# Mutating a minibinder against FlaF

The target is FlaF, a flagellar biosynthesis regulatory protein from Pseudomonadota. Its site is mostly helical and mixes hydrophobic, polar and charged side chains.

Target sequence: MTTTASKMIETYASAQSEGESLRDTEARALLNCAARMEKVQKESGNMQGYIDAIRHNQQLWTIFQVSLGEADNKLPKELKVTLLNLSRFVDKVSLRAQTEYNPGLLSSLIDINRHIAAGLSVKPKAEAAMTAMHEHYQAVATSA

Starting binder, 63 residues: QSPPLPGETPAERRLRDQALRALYRAMRREGISLEEAYEILKSQYRGLFPSLEDFEAFFRRIQ

Modelled complex:
Amino acid sequence: MTTTASKMIETYASAQSEGESLRDTEARALLNCAARMEKVQKESGNMQGYIDAIRHNQQLWTIFQVSLGEADNKLPKELKVTLLNLSRFVDKVSLRAQTEYNPGLLSSLIDINRHIAAGLSVKPKAEAAMTAMHEHYQAVATSA
Amino acid sequence: QSPPLPGETPAERRLRDQALRALYRAMRREGISLEEAYEILKSQYRGLFPSLEDFEAFFRRIQ
């Protein structure tokens, strides 16, 4: 039937979708950590949730630190240095917040996560235009 | 939106700008002044912040 052509189209679309999905995955992980920290910031007396939220955020930033240090990471040096400085700040504040119950310290962590997630995200206007072009290419490919 | 550095993609520029804003805000929460933050960061970003006035203007637009 049209298995080979369909497979090639699905593979190409999947590879581009996976690239965008990975950045969206990173942004969503950052926002999820921010939301968990914001929730426990408002729940007085939930010490376990407070510690868990901070540790989950630290784990995420550790993954980023490892990725930034990899030899094949092609991000600009200035961006890498800035992100590494942020990760050190996250470590410092996270340690302090874990040794001293102080929900106010979470505000810095939440703010960092939200800014980085915004920088990773595609703007809605650009995304809508790319979606329309993607649908056009798929329609052309399937009508033949 | 700041000017791009040589060879920088639009996506990299957006992430860089947001990372800088997050870093600056974190420094200010630690009590580091605008002038002190500029002295710490200026050599890393000479193409973006040739002066303290340019540095301040970058962060003023968001506040």
């Amino acid at each position: 039937m049209t298995t080979t052509a369909s497979k090639m189209i699905e593979t190409y679309a999947s590879a581009q979708s996976e690239g965008e999905s990975l950045r969206d995955t990173e942004a969503r992980a950052l926002l999820n950590c921010a939301a968990r920290m914001e929730k426990v910031q408002k729940e007085s007396g939930n010490m376990q949730g407070y510690i868990d939220a901070i540790r989950h955020n630290q784990q995420l930033w550790t993954i980023f630190q490892v990725s930034l240090g990899e030899a094949d990471n092609k991000l600009p040096k200035e961006l890498k240095v800035t992100l590494l400085n942020l990760s050190r700040f996250v470590d410092k504040v996270s340690l302090r917040a874990q040794t001293e119950y102080n929900p106010g310290l979470l505000s810095s962590l939440i703010d960092i996560n939200r800014h980085i997630a915004a920088g990773l995200s595609v703007k809605p206007k650009a995304e809508a235009a790319m979606t329309a072009m993607h649908e056009h290419y798929q329609a052309v490919a399937t009508s033949a | 939106q700041s000017p791009p550095l040589p060879g920088e993609t639009p996506a990299e520029r957006r992430l860089r700008d947001q990372a800088l804003r997050a870093l600056y805000r974190a420094m200010r929460r630690e009590g580091i002044s605008l002038e002190e933050a500029y002295e710490i960061l200026k050599s890393q970003y000479r193409g973006l912040f040739p002066s303290l006035e340019d540095f301040e203007a970058f962060f003023r637009r968001i506040q």

The binder's first helix lies against two target stretches, one including L79, T82, L86 and F89, the other D111, I112, H115 and G119. A binder loop meets target E78.

All structures and binding outcomes here are computed predictions, with no experimental measurements behind them. Each variant mutates the parent, meaning the best design so far. Residues belong to the binder unless introduced as the target's.

## Variant 1: L23->A/Y45->E

Problem: Hypothetically, would L23->A/Y45->E make binding worse or better?

Solution: Worse, by prediction. Shortening L23 in the first helix keeps contact with target L86 but loses target N85. In the loop, E45 retains tyrosine's hydrogen bond to target T82 but not the one to the backbone of target E78. Either loss may matter.

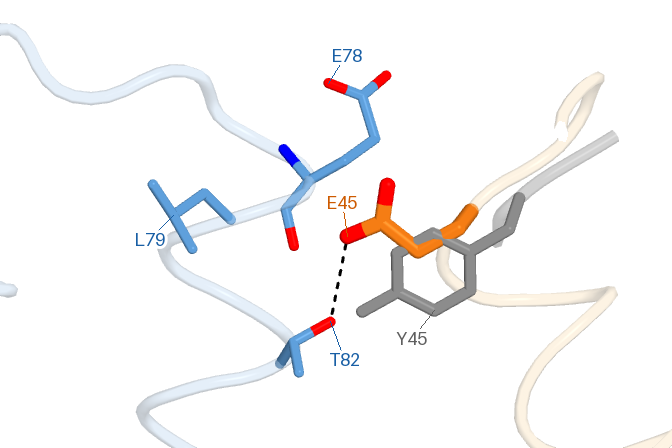
Y45->E near target E78, L79 and T82, with the parent overlaid on the new pose, the old side chain gray, the new orange and target residues blue. Throughout, dashed lines are the polar contacts of just the one model drawn; the description keeps to bonds found in a majority of the models.

## Variant 2: A19->N/L23->I

Problem: What is the expected affinity change for A19->N/L23->I?

Solution: A large decrease. In the parent, A19 rests against target T82, and L23 against target N85 and L86. A larger polar group or a differently branched chain may fit poorly, but the variant cannot be placed reliably, so its contacts are unknown.

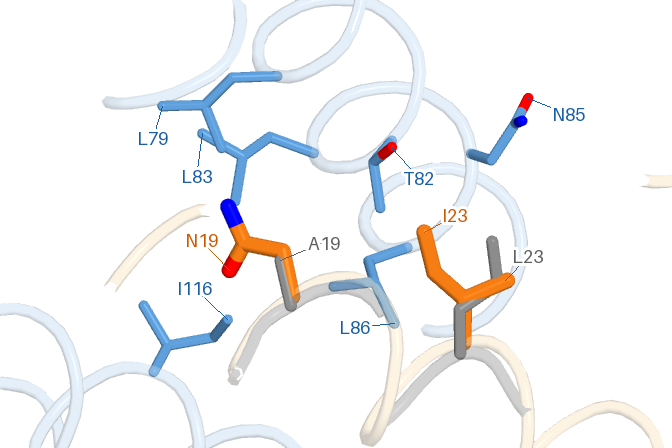
A19->N/L23->I overlaid on the parent's pose, near target T82, N85 and L86.

## Variant 3: L20->S/L23->K/A26->R

Problem: Is L20->S/L23->K/A26->R predicted to bind less well than the parent?

Solution: Yes, far less well. No dependable binding arrangement emerges. The parent's L20 only grazes target T82, while L23 and A26 meet target L86 and F89, respectively. Long, charged replacements plausibly suit that hydrophobic surface badly.

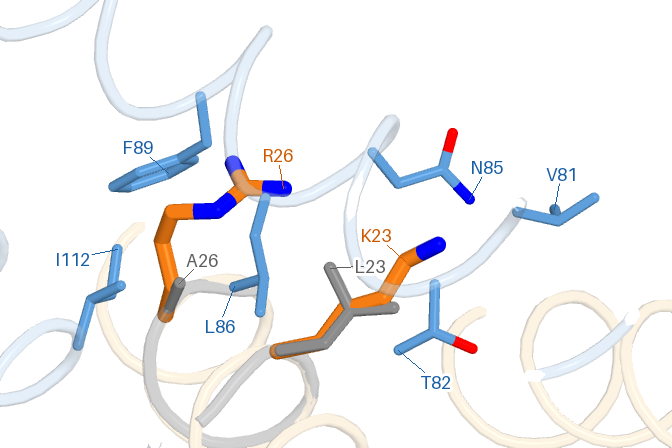
L23->K/A26->R overlaid on the parent's pose, near target L86 and F89.

## Variant 4: L15->R/R21->F

Problem: Consider L15->R/R21->F. Does it raise, lower, or preserve predicted binding?

Solution: It lowers it. R15 keeps leucine's contacts with target L79, G119 and L120, and F21 engages target H115, which arginine only brushes. Placing a charge among the target's leucines may cost more than the added packing returns.

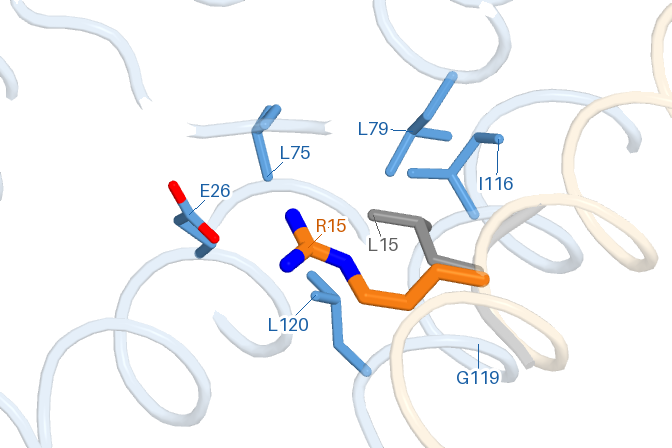
L15->R beside target L79, G119 and L120.

## Variant 5: R21->L/A57->E

Problem: Classify R21->L/A57->E as affinity-enhancing, affinity-reducing, or neutral in the model.

Solution: Affinity-enhancing, by prediction, so it becomes the parent. L21 settles against target H115, and Q44 reaches target V81, although R25 packs less against target D111. Position 57, in the third helix, makes no lasting target contact before or after. Leucine's packing is a plausible cause, but neither mutation is tested alone.

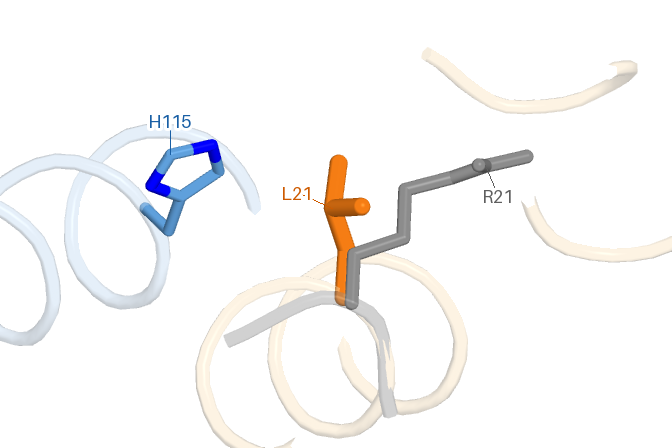
R21->L beside target H115.

## Variant 6: R25->S/Q44->H

Problem: Would R25->S/Q44->H make modelled binding worse or better?

Solution: Neither, and the parent stays. S25 gives up arginine's salt bridge to target D111 and its contact with target H115. In the second helix, H44 touches target V81 as glutamine does. The bridge may be dispensable, or offset by a new hydrogen bond from Q18 to target H115.

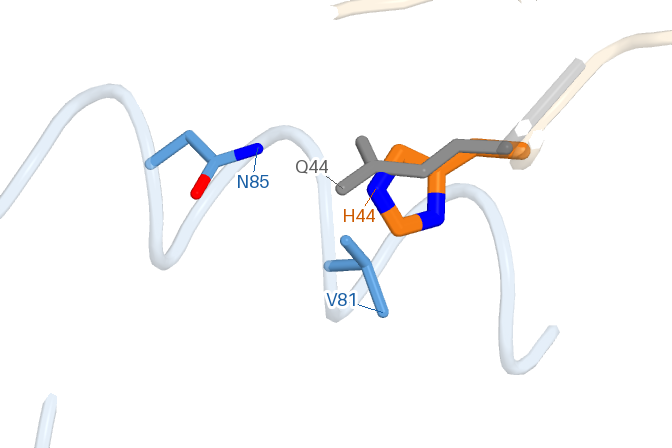
Q44->H beside target V81 and N85.

## Variant 7: A19->M/L21->F

Problem: What affinity change is expected from A19->M/L21->F?

Solution: A large decrease. M19 extends beyond target T82 to target L79, L83, L86 and I116, while F21 stays on target H115. However, A22 loses target L86 and R25 loses target H115, suggesting that added bulk props the helix away from the surface.

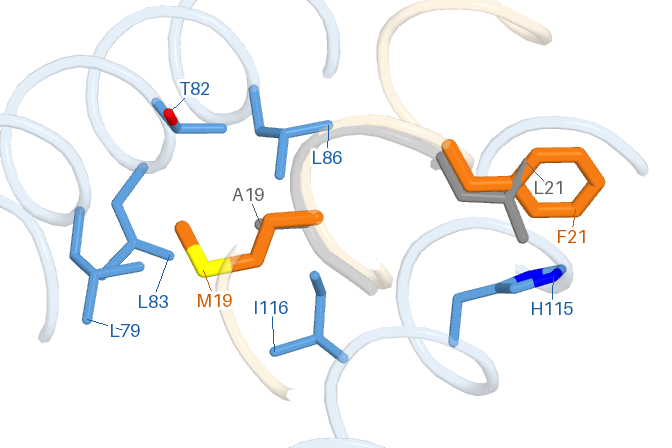
A19->M/L21->F near target L83, L86, H115 and I116.

## Variant 8: L15->F/Q18->F

Problem: Does L15->F/Q18->F bind less well than the parent in the model?

Solution: Yes, less well. F15 adds target L83 and I116 to leucine's contacts, and F18 keeps glutamine's contacts with target H115, A118 and G119. The contacts alone do not explain the decline; the rigid rings may be awkward to accommodate.

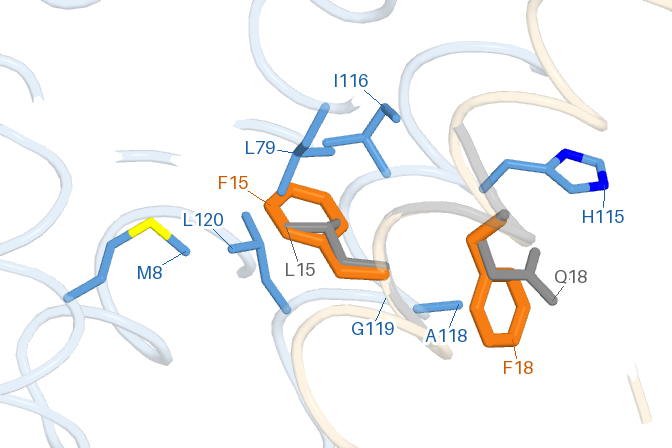
L15->F/Q18->F near target L79, H115 and G119, with the parent overlaid on the new pose.

## Variant 9: E12->A/A22->D/E30->Q

Problem: Consider E12->A/A22->D/E30->Q. Is it expected to raise, lower, or preserve binding?

Solution: It lowers predicted binding sharply. A12 still touches target P76. D22 gains a hydrogen bond to target H115 but loses target L86, and Q30 replaces a salt bridge to target R96 with a hydrogen bond. R25 also loses its bridge to target D111. Burying aspartate beside target I112 may add to the cost.

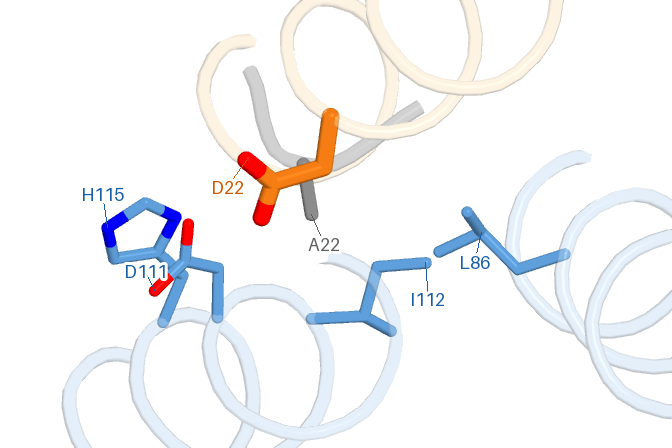
A22->D among target L86, D111, I112 and H115.

## Variant 10: A19->L/A26->L

Problem: Classify the predicted effect of A19->L/A26->L as affinity-enhancing, affinity-reducing, or neutral.

Solution: Strongly affinity-reducing. L19 reaches the same target residues as methionine, and L26 stays against target F89. Meanwhile, L15 loses target L79 and R29 loses target S108. Extra bulk again appears to disturb packing elsewhere along the helix.

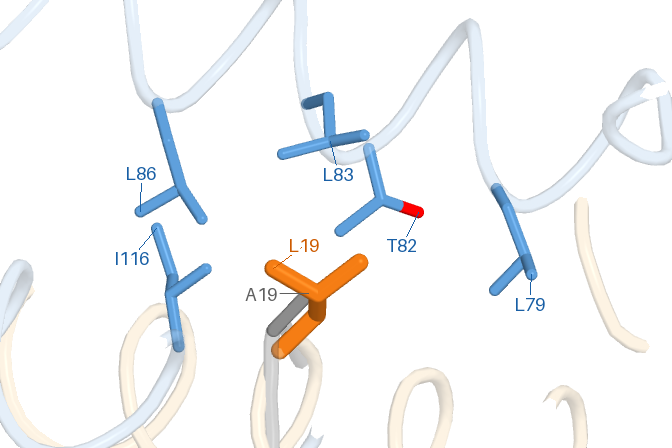
A19->L among target L79, T82, L83, L86 and I116.

## Variant 11: P4->A/A19->S

Problem: Hypothetically, would P4->A/A19->S weaken or strengthen binding?

Solution: It strengthens predicted binding, and both mutations carry forward. Loop position 4 has no persistent target contact either way. Where alanine rests on target T82, S19 lightly brushes target L79, T82, L83, L86 and I116. Y45 gains a hydrogen bond to the backbone of target L79, and R25 regains packing against target D111. Serine may allow a better seating, though its contribution is not isolated.

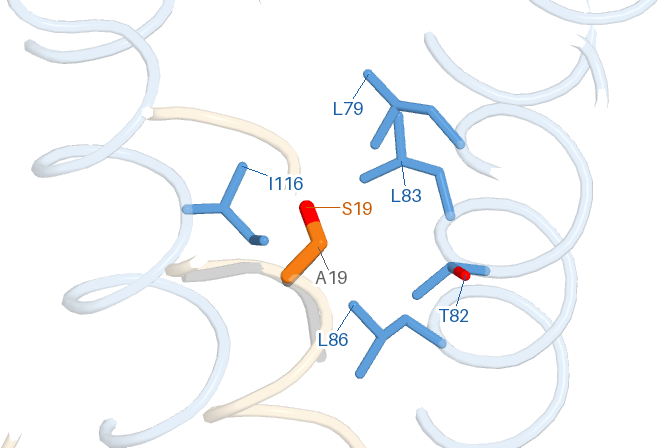
A19->S among target L79, T82, L83, L86 and I116.

## Variant 12: L15->M/L20->M

Problem: How is affinity expected to change with L15->M/L20->M?

Solution: It falls steeply. M15 additionally reaches target L83 and I116, while M20, like leucine, only skims target T82. Y45 loses its bond to the backbone of target L79. That loss and methionine's flexibility may contribute, but the contacts hardly explain so large a drop.

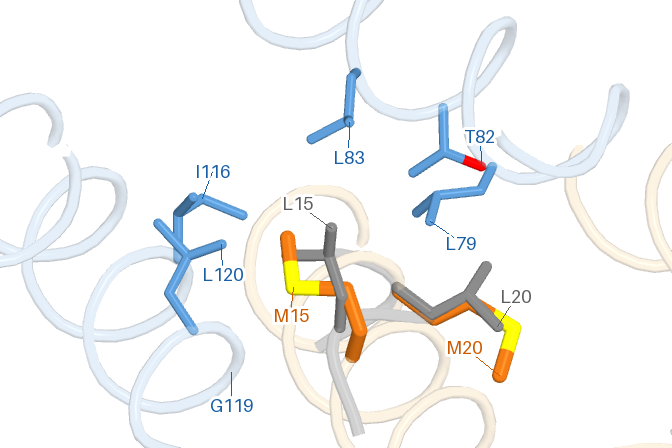
L15->M/L20->M near target L79, T82, L83 and I116.

## Variant 13: R14->Q/A22->Y

Problem: Is R14->Q/A22->Y expected to bind less well than the parent?

Solution: Yes, much less well. Q14 loses arginine's faint contacts around target S121. Y22 trades target L86 for target D111, the binder shifts, and Q18 and L21 both lose packing. Tyrosine probably needs more room than alanine's site offers.

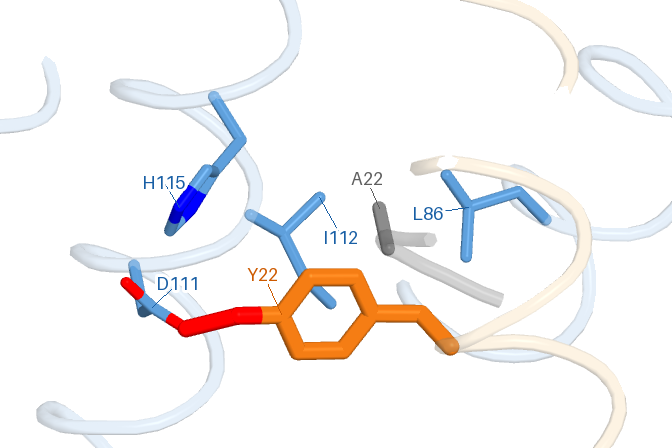
A22->Y among target L86, D111, I112 and H115.

## Variant 14: Q18->A/Q44->D/F55->V

Problem: Consider Q18->A/Q44->D/F55->V. Does it raise, lower, or preserve computed affinity?

Solution: It raises it, giving a new parent. A18 only grazes the surface around target H115 and G119 that glutamine covers. D44 turns glancing contacts into packing against target V81 and a hydrogen bond to target N85. Position 55, in the third helix, stays out of steady contact.

The loop's contacts also change: the backbones of R46 and G47 bond to target E78, while Y45 gains packing against target L79 and gives up hydrogen bonds to target E78 and T82. This arrangement may explain the gain, but no single mutation can be credited.

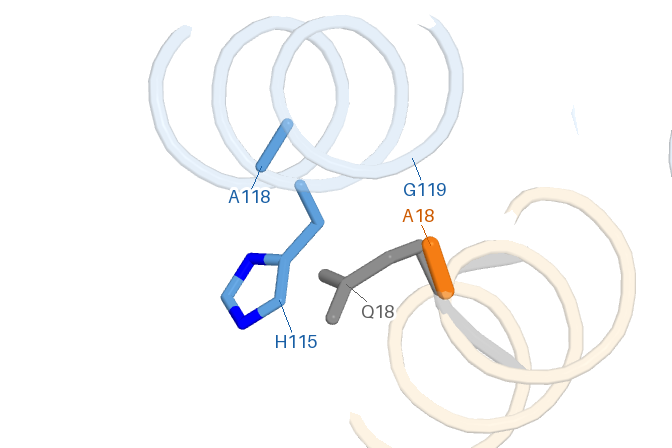
Q18->A beside target H115, A118 and G119.

## Variant 15: L15->F/L23->A

Problem: Is L15->F/L23->A predicted to be affinity-enhancing, affinity-reducing, or neutral?

Solution: Strongly affinity-reducing. In the parent, L15 meets target L79, G119 and L120, and L23 meets target T82, N85, L86 and F89. Enlarging one leucine and trimming the other may disrupt both patches, although the variant's placement is too uncertain to tell.

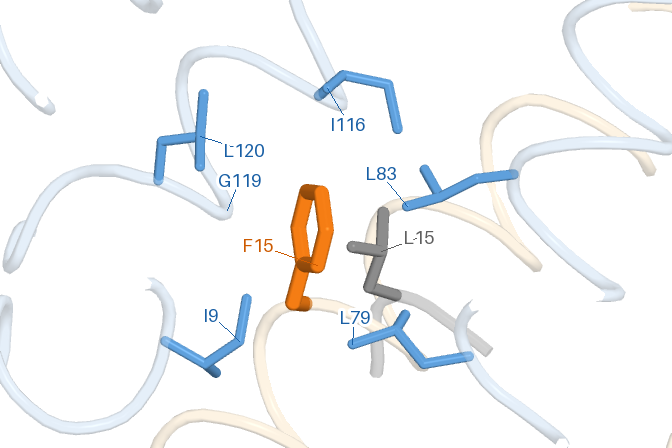
L15->F near target L79, G119 and L120.

## Variant 16: S19->F/Y45->N

Problem: Would S19->F/Y45->N make predicted binding worse or better?

Solution: Far worse. F19 presses against target L79, T82, L83 and I116, which serine only brushes, and A22 loses target H115. N45 gives up tyrosine's packing, and the loop's backbone bonds to target E78 disappear. Crowding at one position may compound an empty space at the other.

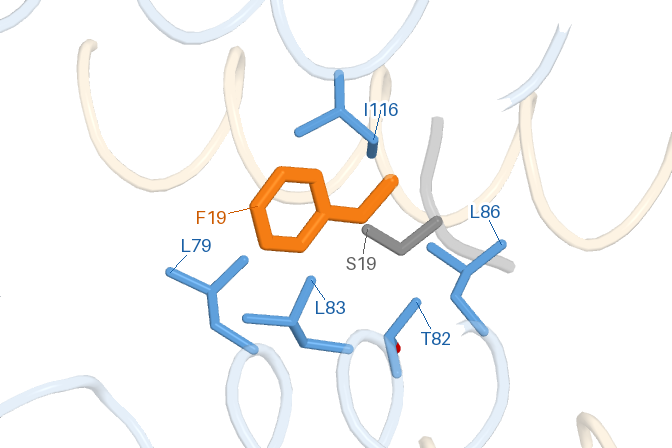
S19->F among target L79, T82, L83, L86 and I116.

## Variant 17: R16->E/Y45->L

Problem: What is the expected affinity change for R16->E/Y45->L?

Solution: A large decrease. L45 loses tyrosine's hold on target E78 and L79, and the hydrogen bonds from D44, R46 and G47 go too. E16 skims target L79 as arginine does, but also approaches target E78, where like charges may repel.

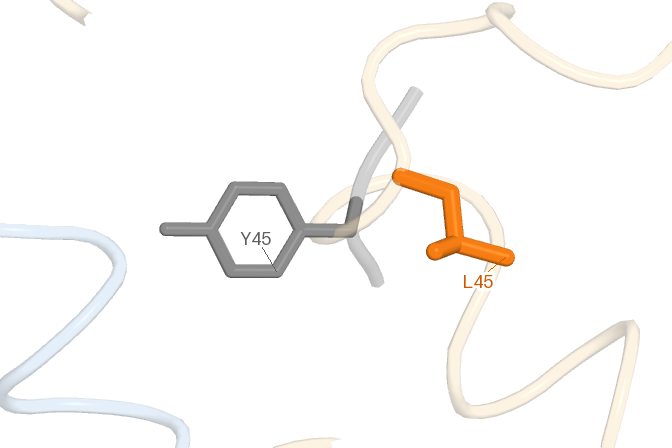
Y45->L, with the parent overlaid on the new pose.

## Variant 18: E12->V/S19->A

Problem: In the model, does E12->V/S19->A bind less well than the parent?

Solution: No, about as well, and the parent stays. V12 keeps the contact with target P76, and A19 packs more closely than serine against target L83. New packing, including D44 on target E78, may offset lost contacts from D44, Y45 and R46. Small size at position 19 seems to matter more than serine's hydroxyl.

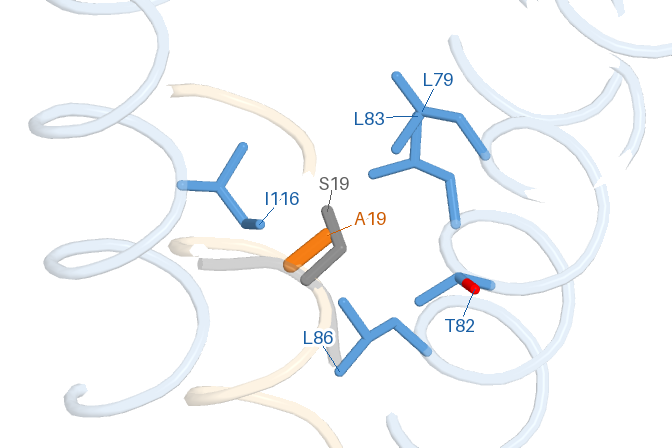
S19->A among target L79, T82, L83, L86 and I116.

## Variant 19: A18->W/L23->I

Problem: Consider A18->W/L23->I. Does it raise, lower, or preserve modelled binding?

Solution: It lowers it greatly. W18 covers target H115, A118 and G119 more fully than alanine, but I23 loses target T82 and F89. Y45 recovers its earlier hydrogen bonds, while R46 and G47 lose theirs to target E78. Bulk or altered branching may undo the parent's seating.

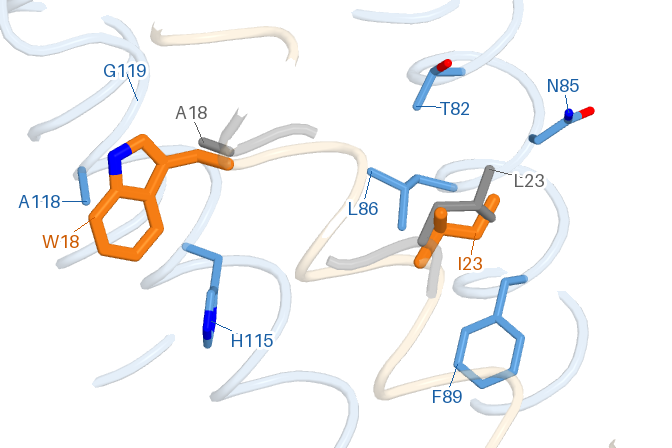
A18->W/L23->I near target T82, F89, H115 and G119.

## The final design

Variant 14 is the best overall, with a confidently modelled interface and far better predicted binding than the start. It carries P4->A/Q18->A/A19->S/R21->L/Q44->D/F55->V/A57->E.

Final sequence: QSPALPGETPAERRLRDASLLALYRAMRREGISLEEAYEILKSDYRGLFPSLEDVEEFFRRIQ

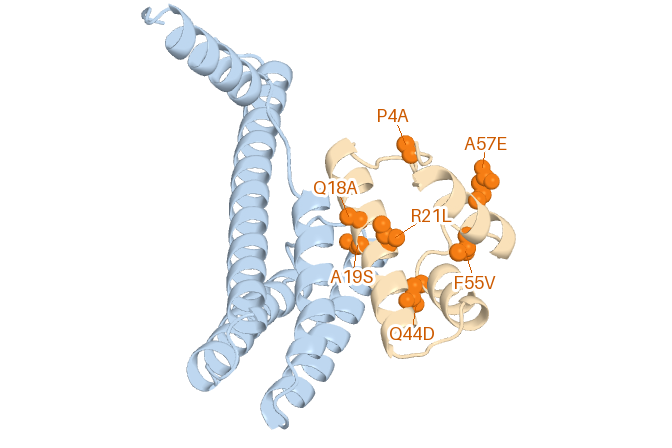
The final complex, with the target pale blue, the binder pale orange and the mutated side chains as orange spheres.

## What FlaF wants from a binder

The predictions favor a first helix that combines leucines with small side chains. L15 meets target L79, G119 and L120, L23 meets target L86 and F89, and L21 covers target H115. Among them, the favored residues are alanine at 18, 22 and 26, and serine or alanine at 19.

At the helix's far end, R25 pairs with target D111, and E30 with target K92 and R96, although R25 appears replaceable. A second patch favors D44 against target V81 and N85, tyrosine at 45 against target E78 and L79, and backbone hydrogen bonds from R46 and G47 to target E78.

The predictions disfavor large rings at 18, anything bulkier than serine at 19, charge or bulk at 22 and 26, and replacing L15, L23 or Y45. Because the mutations come in groups, these preferences are inferences. Across them, a helix that sits comfortably seems to count for more than a side chain that touches more of the target.